Interviewer: The target is protein-L-isoaspartate O-methyltransferase from Actinomycetota, with this sequence: MAGRADRERAAMVERLRRRGISDERVLDAMRQVPRERFVPRDVAGAAYQDNPLPIGLGQTISAPLIVALSAAAMQAGPDAHVLEIGTGSGYGAAVLSRCHRSVVTIERHPELADRARRALEALGYDNVEVRTGDGALGAPERAPFDGIVVTAMAEDEPPPALLDQLAQDAALVCPVGHHGSGTLTRFRGGRAEDLGAVAFVPLVTGGAT

The starting design is a 64-residue minibinder: MNKTVSREEFDKLFELAQELVRGKPGYVAFEMVSYGGTATMSVLLFKEDGDKYEMFRFTTKDDE

Co-folded model of the target and the binder:
Amino acid sequence: MAGRADRERAAMVERLRRRGISDERVLDAMRQVPRERFVPRDVAGAAYQDNPLPIGLGQTISAPLIVALSAAAMQAGPDAHVLEIGTGSGYGAAVLSRCHRSVVTIERHPELADRARRALEALGYDNVEVRTGDGALGAPERAPFDGIVVTAMAEDEPPPALLDQLAQDAALVCPVGHHGSGTLTRFRGGRAEDLGAVAFVPLVTGGAT
Amino acid sequence: MNKTVSREEFDKLFELAQELVRGKPGYVAFEMVSYGGTATMSVLLFKEDGDKYEMFRFTTKDDE
Repeated sequence: MAGRADRERAAMVERLRRRGISDERVLDAMRQVPRERFVPRDVAGAAYQDNPLPIGLGQTISAPLIVALSAAAMQAGPDAHVLEIGTGSGYGAAVLSRCHRSVVTIERHPELADRARRALEALGYDNVEVRTGDGALGAPERAPFDGIVVTAMAEDEPPPALLDQLAQDAALVCPVGHHGSGTLTRFRGGRAEDLGAVAFVPLVTGGAT
Repeated sequence: MNKTVSREEFDKLFELAQELVRGKPGYVAFEMVSYGGTATMSVLLFKEDGDKYEMFRFTTKDDE
């Protein structure tokens, strides 16, 4: 019964390990989570390639390597209560839900939030709360968080509310840059650590003019 | 298309991808990550009907 998708998922995880992902909890989570369930059917055949895929509304699901790297960079443990900013398809939240005790994830686009919620519910990932809202505000009534991951590029610095919602010694992982290009940065204990160069440029429709 | 390229060629392709985004807003998306001594870039070029796209993937080699 394990089919082609299961073999491709195993191969994806092996490629992530070869690229330097060593967090076994994240790798185990990505071995479990069926990524094909978080993309449109017409691109599901490419779900396990190491590239982004379109998910509608001018948005993409990030490549597996970026998802793995961001999740691992939090360095949060199995009992962690974590926050994700930018739910997108829900795949990142699903991965986090297998790594940690509980996940809050915030998506600004109501349609994407609804799709992610349905996908997570269908898979039985009941330790994930999906919210529609402004991710820059975090979720202060659920704070503090033992880790925060931001999936969209922040200009120059992360939203200050997110830093304020971290538990002591917890990490915020955020791509920081200008014009969609910058560095993936871990903020912890008042220090910033550069984890590597990144660029994320999703489709932008004419509505932003 | 997937292609392994030199670091110098990768850097030039990254600059070209940024120019493509500026030249065809709403039709180009790209993602790049440099991690563990390797960099990978994926460029998605959407056709005018909006449903079809071509994907180009470039990876820089590790030094030996």

All structures and binding effects discussed here are computed predictions, not experimental findings.

What does V21R, in the binder's first helix, do?

Designer: Predicted binding is stronger, and this mutant becomes the working design. Valine rests against the target's Val201. Arginine keeps that contact and also hydrogen-bonds to the backbone of target Pro202. The gain probably comes from pairing a long nonpolar stem with a tip that can donate to a backbone carbonyl.

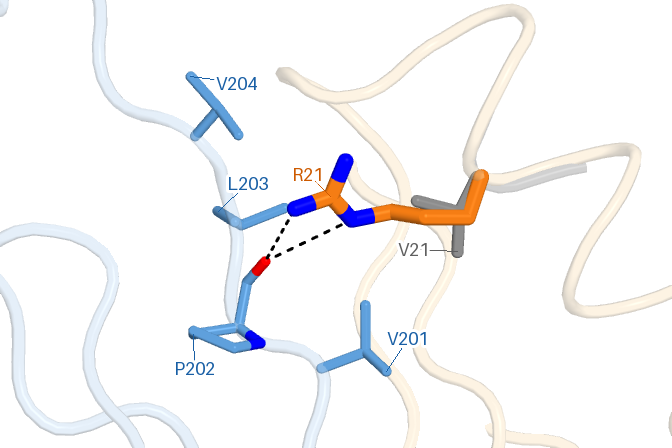
V21R beside target Val201, Pro202, Leu203 and Val204, with the old side chain gray, the new one orange and target residues blue. Each close-up shows one of several predicted models, with close polar atoms joined by dashes; the text follows the consensus of the predictions, so the two can differ.

Interviewer: How about A29N and E31Q in the second strand, with D51Y in a loop?

Designer: That mutant comes out far behind the working design in the prediction. Binder Ala29 touches target Pro202 and Leu203, while asparagine keeps only Leu203. At binder position 31, glutamine removes the charge and loses target Phe200, though it hydrogen-bonds to Ser62. Position 51 makes no lasting contact either way. The strand mutations are the likelier causes, but their effects are not separated.

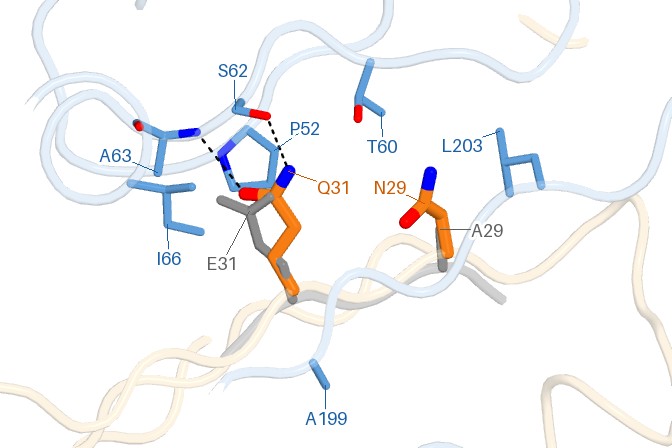
E31Q and A29N, with target residues including Pro52, Ser62, Ala63, Ile66 and Leu203.

Interviewer: And E31R alone?

Designer: Predicted binding is much weaker. The binder's Glu31 fits against target Pro52, Ile66 and Phe200 and hydrogen-bonds to the backbone of Ala63. With arginine, the binder cannot be placed reliably. I infer that a longer, positive side chain suits this site poorly, since it cannot accept a hydrogen bond as glutamate does.

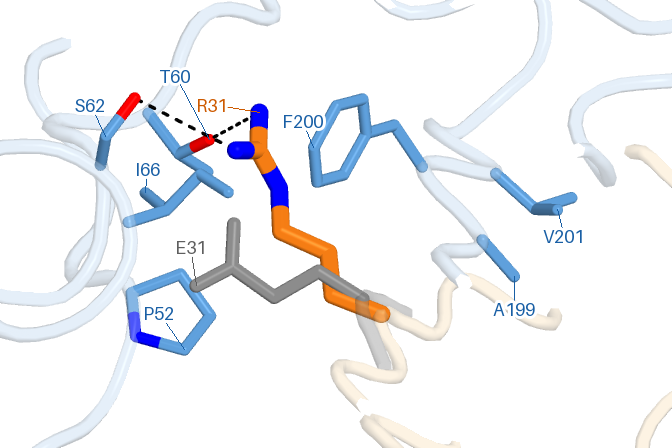
E31R, with target residues including Pro52, Ser62, Ile66 and Phe200.

Interviewer: Back in the first helix, what happens with R21L?

Designer: It comes out behind in the prediction, so arginine stays. Leucine still lies against target Val201, but cannot make the hydrogen bond to Pro202. A new contact between binder Met32 and target Ala199 does not compensate. Both valine and leucine trail arginine, which suggests that the polar tip matters.

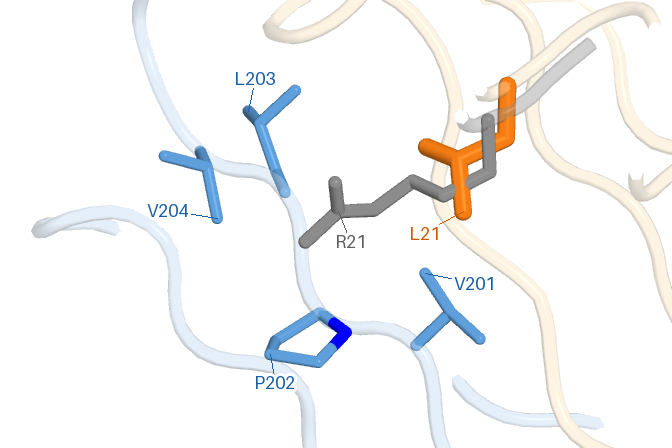
R21L beside target Val201, Pro202, Leu203 and Val204.

Interviewer: What about S34A, D51Y and M55L together?

Designer: Predicted binding is about the same, and the mutations are not kept. Binder residue 34, in the second strand, pairs with target Ala197 through its backbone, so alanine preserves that hydrogen bond despite losing some packing. In the fourth strand, Leu55 touches target Asn51 as methionine does. The binder's Tyr51 has no stable partner, and its Arg57 loses a salt bridge to target Asp50 at no evident net cost.

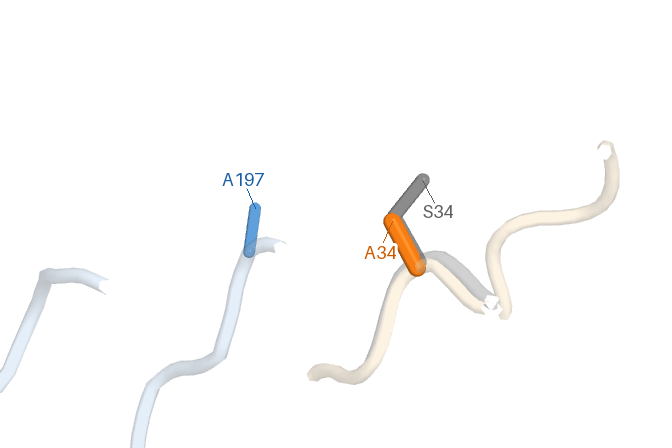
S34A beside target Ala197.

Interviewer: Suppose K24Y in a loop is combined with L44I and F46I in the third strand?

Designer: The prediction puts that mutant far behind. Tyr24 only grazes target Gly206, Ile44 settles against target Pro52, and Ile46 retains phenylalanine's partners, target Pro54 and Leu203. Elsewhere, binder Tyr27 and Met32 gain contacts, but Arg21 loses its hydrogen bond, Ala29 leaves target Pro202, and Tyr53 leaves target Pro54. The binder may sit differently, though no single mutation can be blamed.

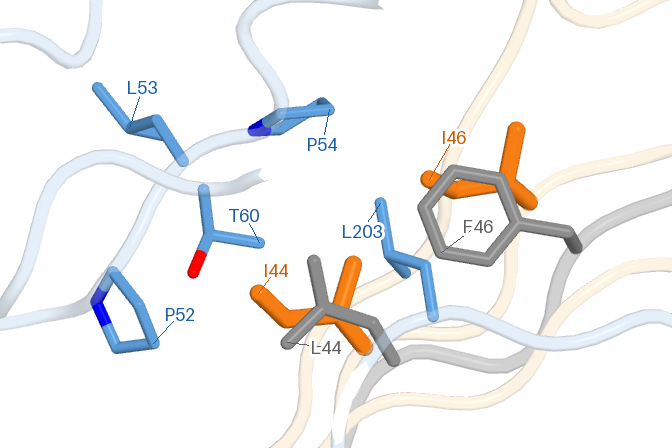
F46I and L44I near target Pro52, Leu53, Pro54, Thr60 and Leu203.

Interviewer: What does D51Y do by itself?

Designer: It leaves predicted binding essentially unchanged and is not carried forward. Neither aspartate nor tyrosine holds a target contact from this loop. That points to A29N, E31Q or both as the source of the earlier loss.

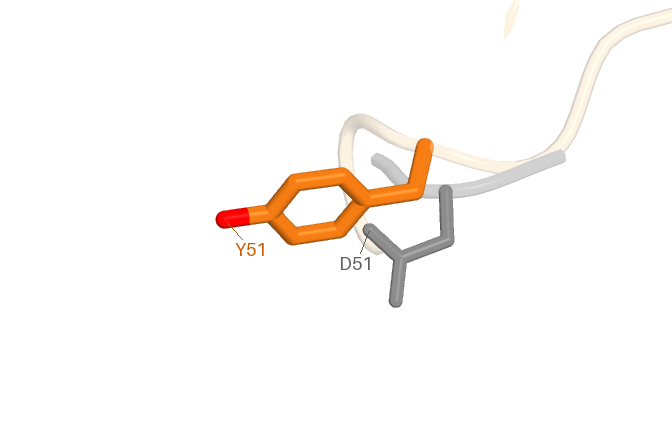
D51Y, with no target residue close enough to be drawn.

Interviewer: How does E31D fare?

Designer: Binding is predicted to be weaker. Aspartate keeps the negative charge but is one carbon shorter. It still touches target Pro52 and Phe200, yet loses Ile66 and the hydrogen bond to Ala63, while binder Leu44 gains contact with Pro52. Charge alone seems insufficient here without glutamate's reach.

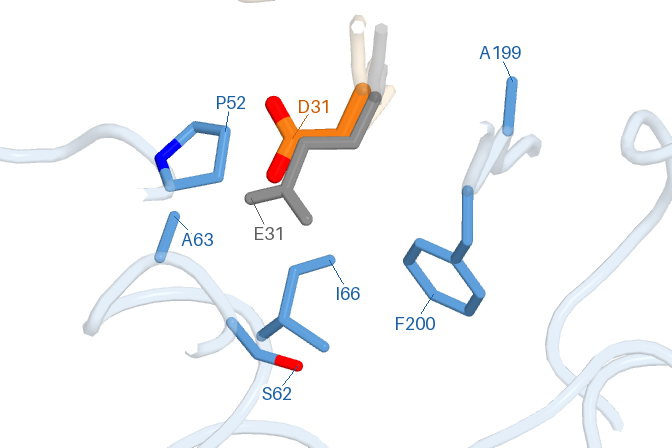
E31D among target Pro52, Ser62, Ala63, Ile66, Ala199 and Phe200.

Interviewer: And Y35H, further along the second strand?

Designer: The prediction is about level, so the working design stays as it is. Tyrosine lies against target Gly20, Ile21 and Leu69 and hydrogen-bonds to the Gly20 backbone. The smaller histidine keeps only Leu69. Those lost contacts apparently contribute little on balance.

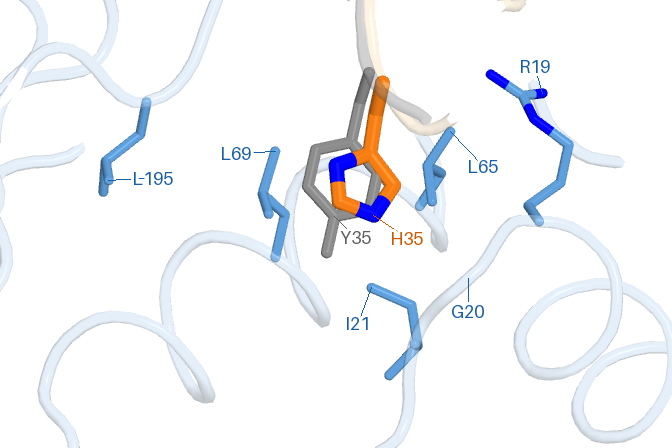
Y35H, with target residues including Gly20, Ile21 and Leu69.

Interviewer: What comes of R21F, E31L and T40A?

Designer: Predicted binding is far weaker, with no dependable placement from which to read new contacts. Each mutation removes a side chain that hydrogen-bonds to the target: Arg21 to Pro202, Glu31 to Ala63, and the third strand's Thr40 to Arg19. Nonpolar side chains cannot replace those bonds, although each mutation's share of the loss is unknown.

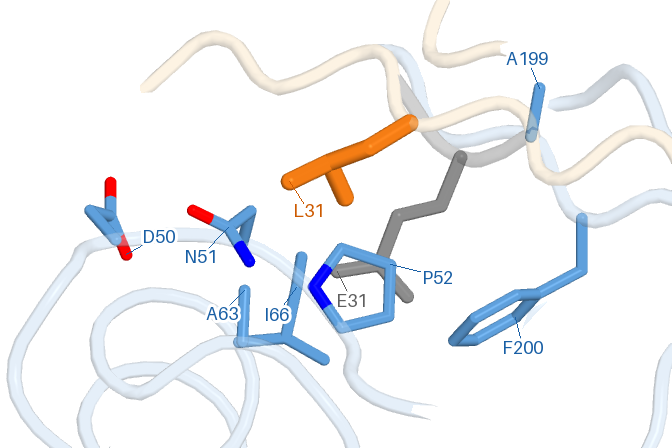
E31L, with target residues including Pro52, Ala63, Ile66 and Phe200.

Interviewer: What about the loop mutation Y27L?

Designer: It makes no appreciable difference to predicted binding and is not kept. Tyrosine and leucine both just brush target Leu203, so there seems to be little at stake in this exchange.

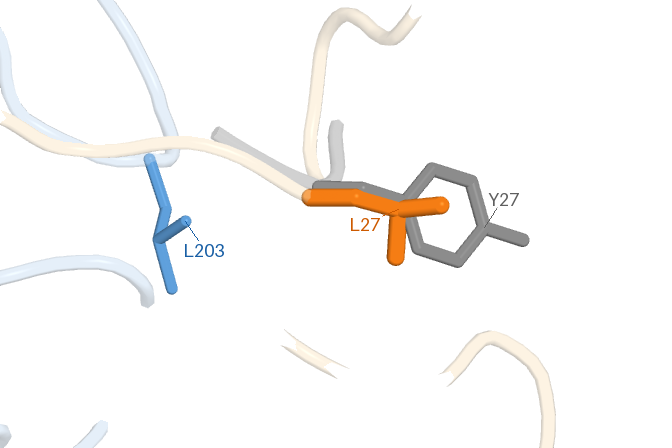
Y27L beside target Leu203.

Interviewer: And R57A, in the fourth strand?

Designer: This mutant roughly ties in the prediction, and arginine remains. Binder Arg57 forms a salt bridge with target Asp50 and hydrogen-bonds to its backbone, but also sits near the positive Arg19 of the target. Alanine has no persistent contact. Losing attraction and repulsion together may cancel out, or both may simply be weak.

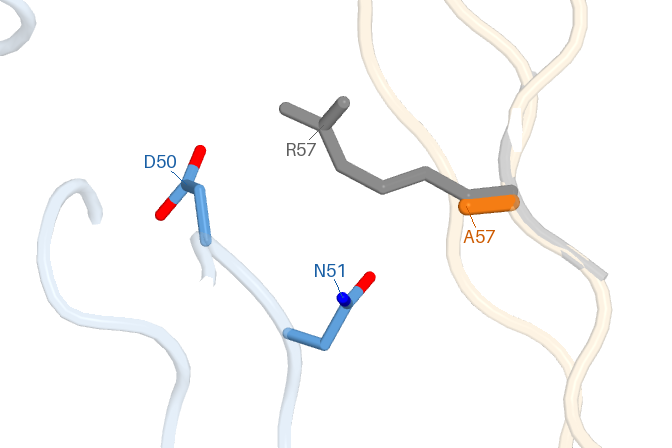
R57A near target Asp50 and Asn51.

Interviewer: On the same strand, what does Y53N do?

Designer: It falls far behind in the prediction. The tyrosine ring rests on target Val43 and Pro54, and with asparagine the binder's position becomes uncertain. A small polar amide probably cannot cover that nonpolar patch, though the ring could also be supporting the binder's own fold.

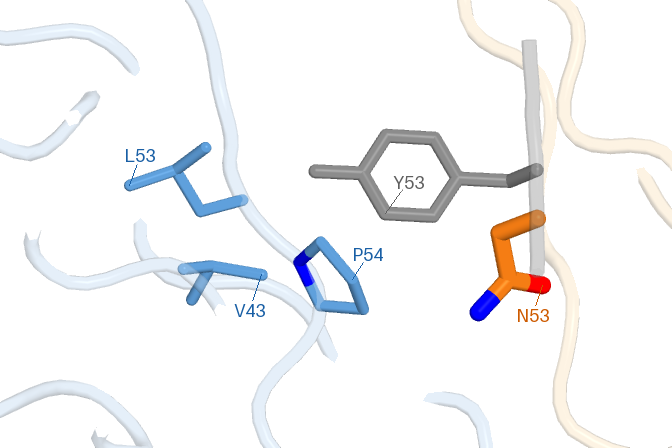
Y53N, with the mutant laid onto the earlier design's pose, near target Val43, Leu53 and Pro54.

Interviewer: How do G26A, E31I and M55F fare together?

Designer: Much weaker binding is predicted, and no trustworthy arrangement emerges. In the working design, loop residue Gly26 skims target Leu203 and Val204, and Met55 touches target Asn51. Isoleucine at binder position 31 cannot reproduce glutamate's hydrogen bond. That fits the other losses at this position, but the added bulk at 26 and 55 could contribute too.

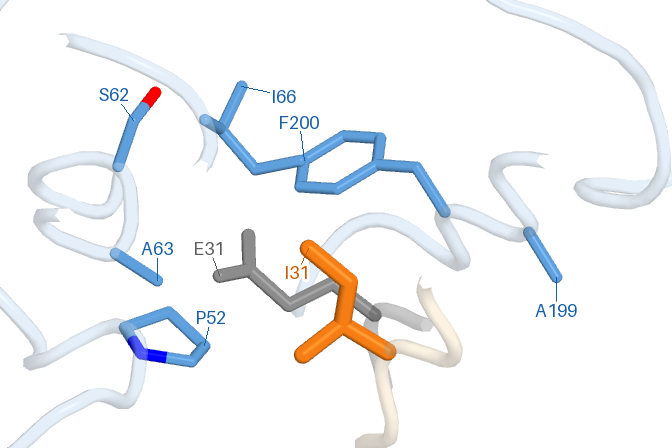
E31I among target Pro52, Ser62, Ala63, Ile66, Ala199 and Phe200.

Interviewer: What if E31D comes with L44Y and R57E?

Designer: The combination comes out far behind in the prediction. Tyr44 gains a hydrogen bond to the backbone of target Asp50, and Glu57 trades Asp50 for a salt bridge with target Arg19. However, Asp31 retains only target Phe200. Binder Tyr35 also loses target Ile21 and its bond to Gly20, and binder Thr38 loses its backbone bond to Arg19. Attractive new pairings can accompany a poorer overall fit.

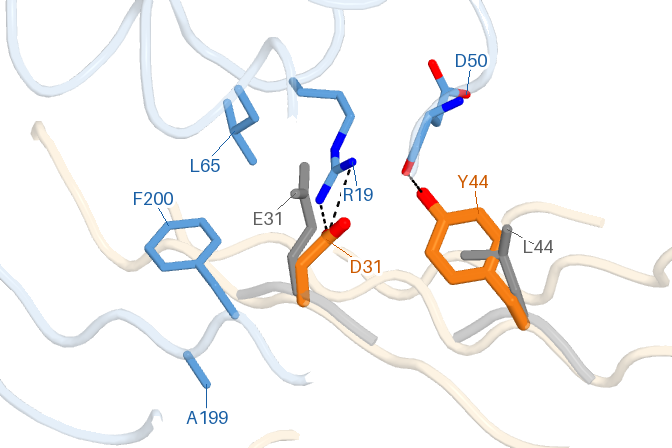
E31D and L44Y, with the old binder laid onto the new pose, near target Arg19, Asp50, Leu65, Ala199 and Phe200.

Interviewer: What about F14Y, Y27R and F46P?

Designer: Predicted binding is a great deal weaker. Tyr14, in the first helix, keeps target Ala199 and adds a hydrogen bond to Ser181, while Arg27 only grazes target Leu203. Pro46 gives up phenylalanine's contacts with target Pro54 and Leu203, and binder Arg21 loses its bond to Pro202. Proline is a plausible culprit because it lacks the backbone NH used in strand pairing, but it is not tested alone.

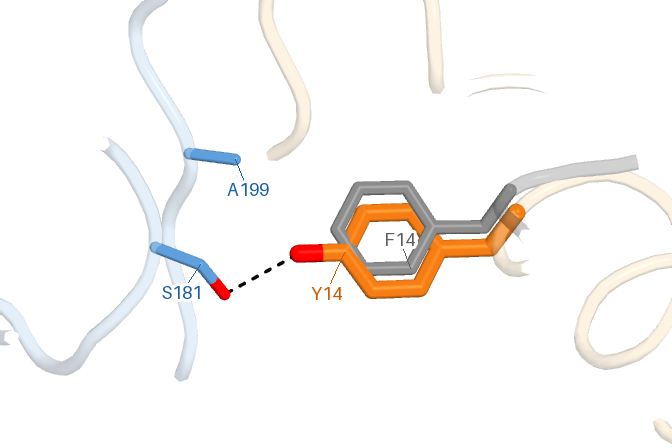
F14Y beside target Ser181 and Ala199.

Interviewer: And Y35F with T38I and T40E?

Designer: That mutant comes out ahead in the prediction and becomes the working design. Phe35 still lies against target Gly20, Ile21 and Leu69. It lacks tyrosine's bond to Gly20, but its backbone now hydrogen-bonds to target Arg19. In the third strand, Ile38 keeps threonine's packing and backbone bond with Arg19, while Glu40 replaces a hydrogen bond to that arginine with a salt bridge. The charge pairing is an appealing explanation, but the gain belongs to the three mutations together.

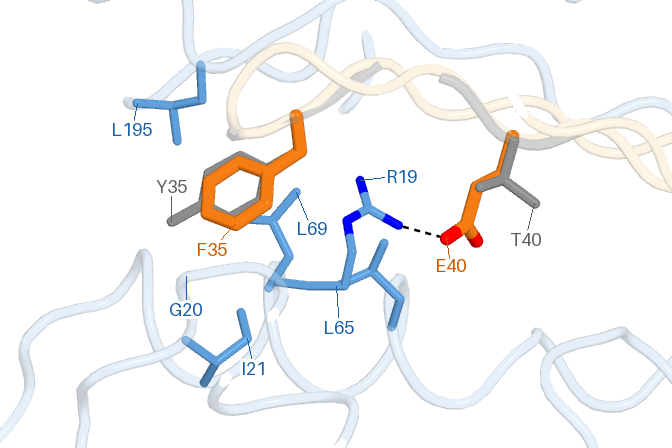
Y35F and T40E, with target residues including Arg19, Gly20, Ile21 and Leu69.

Interviewer: What does F14L do to that design?

Designer: Predicted binding holds about steady, and phenylalanine stays. Leucine loses the ring's contact with target Ala199, while binder Met32 picks up contact with the same residue, which may compensate.

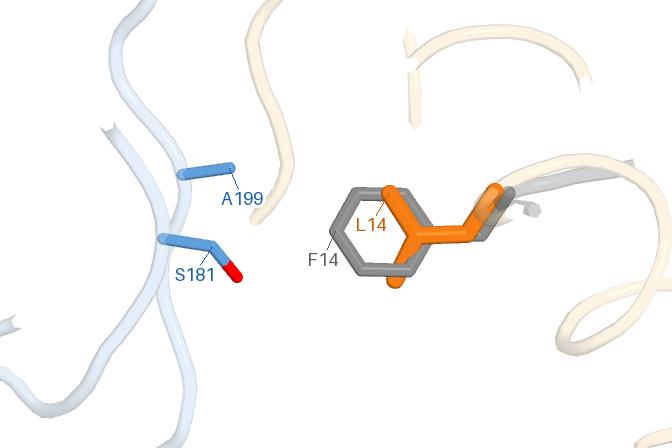
F14L near target Ser181 and Ala199.

Interviewer: Which design is best overall?

Designer: The one carrying V21R, Y35F, T38I and T40E, which has stronger predicted binding than the start and a confidently modelled interface. Its sequence is: MNKTVSREEFDKLFELAQELRRGKPGYVAFEMVSFGGIAEMSVLLFKEDGDKYEMFRFTTKDDE

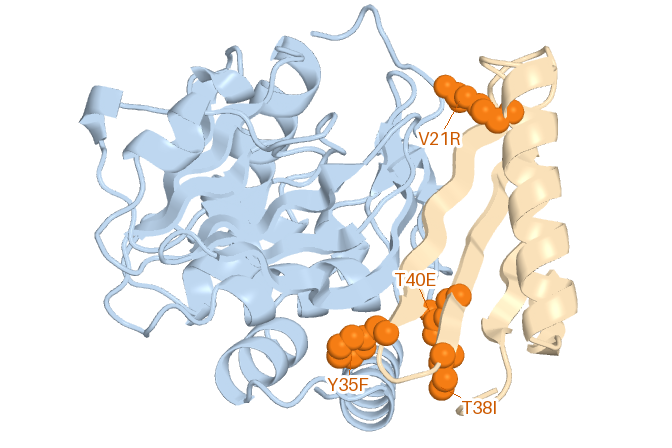
The whole final complex, with the target pale blue, the binder pale orange and side chains that differ from the start as orange spheres.

Interviewer: So what does this target want from a binder?

Designer: The predictions favor a strand that pairs, through the backbones of binder residues 30, 32 and 34, with target Val201, Ala199 and Ala197. Along it, they favor glutamate at 31, long enough to reach target Ala63 and, in the final design, Ser62. Every mutant replacing it falls behind. Beside it, binder Val33 covers target Leu65, Ile66 and Val198, though no alternative is tested.

Around that strand, they favor arginine at binder position 21 to reach the backbone at target Pro202, and tyrosine at 53 against target Pro54. Binder Phe46 probably helps cover that patch too, although it is only changed in combinations. Around target Arg19, the favored set is nonpolar Phe35 and Ile38 with acidic Glu40.

Binder positions 14, 27, 51 and 57 tolerate the single mutations tried. The predictions argue against shortening Glu31 or reversing its charge, putting a small polar residue at 53, or making 21 purely nonpolar. Less directly, they also disfavor a neutral residue at 31 and proline in the third strand.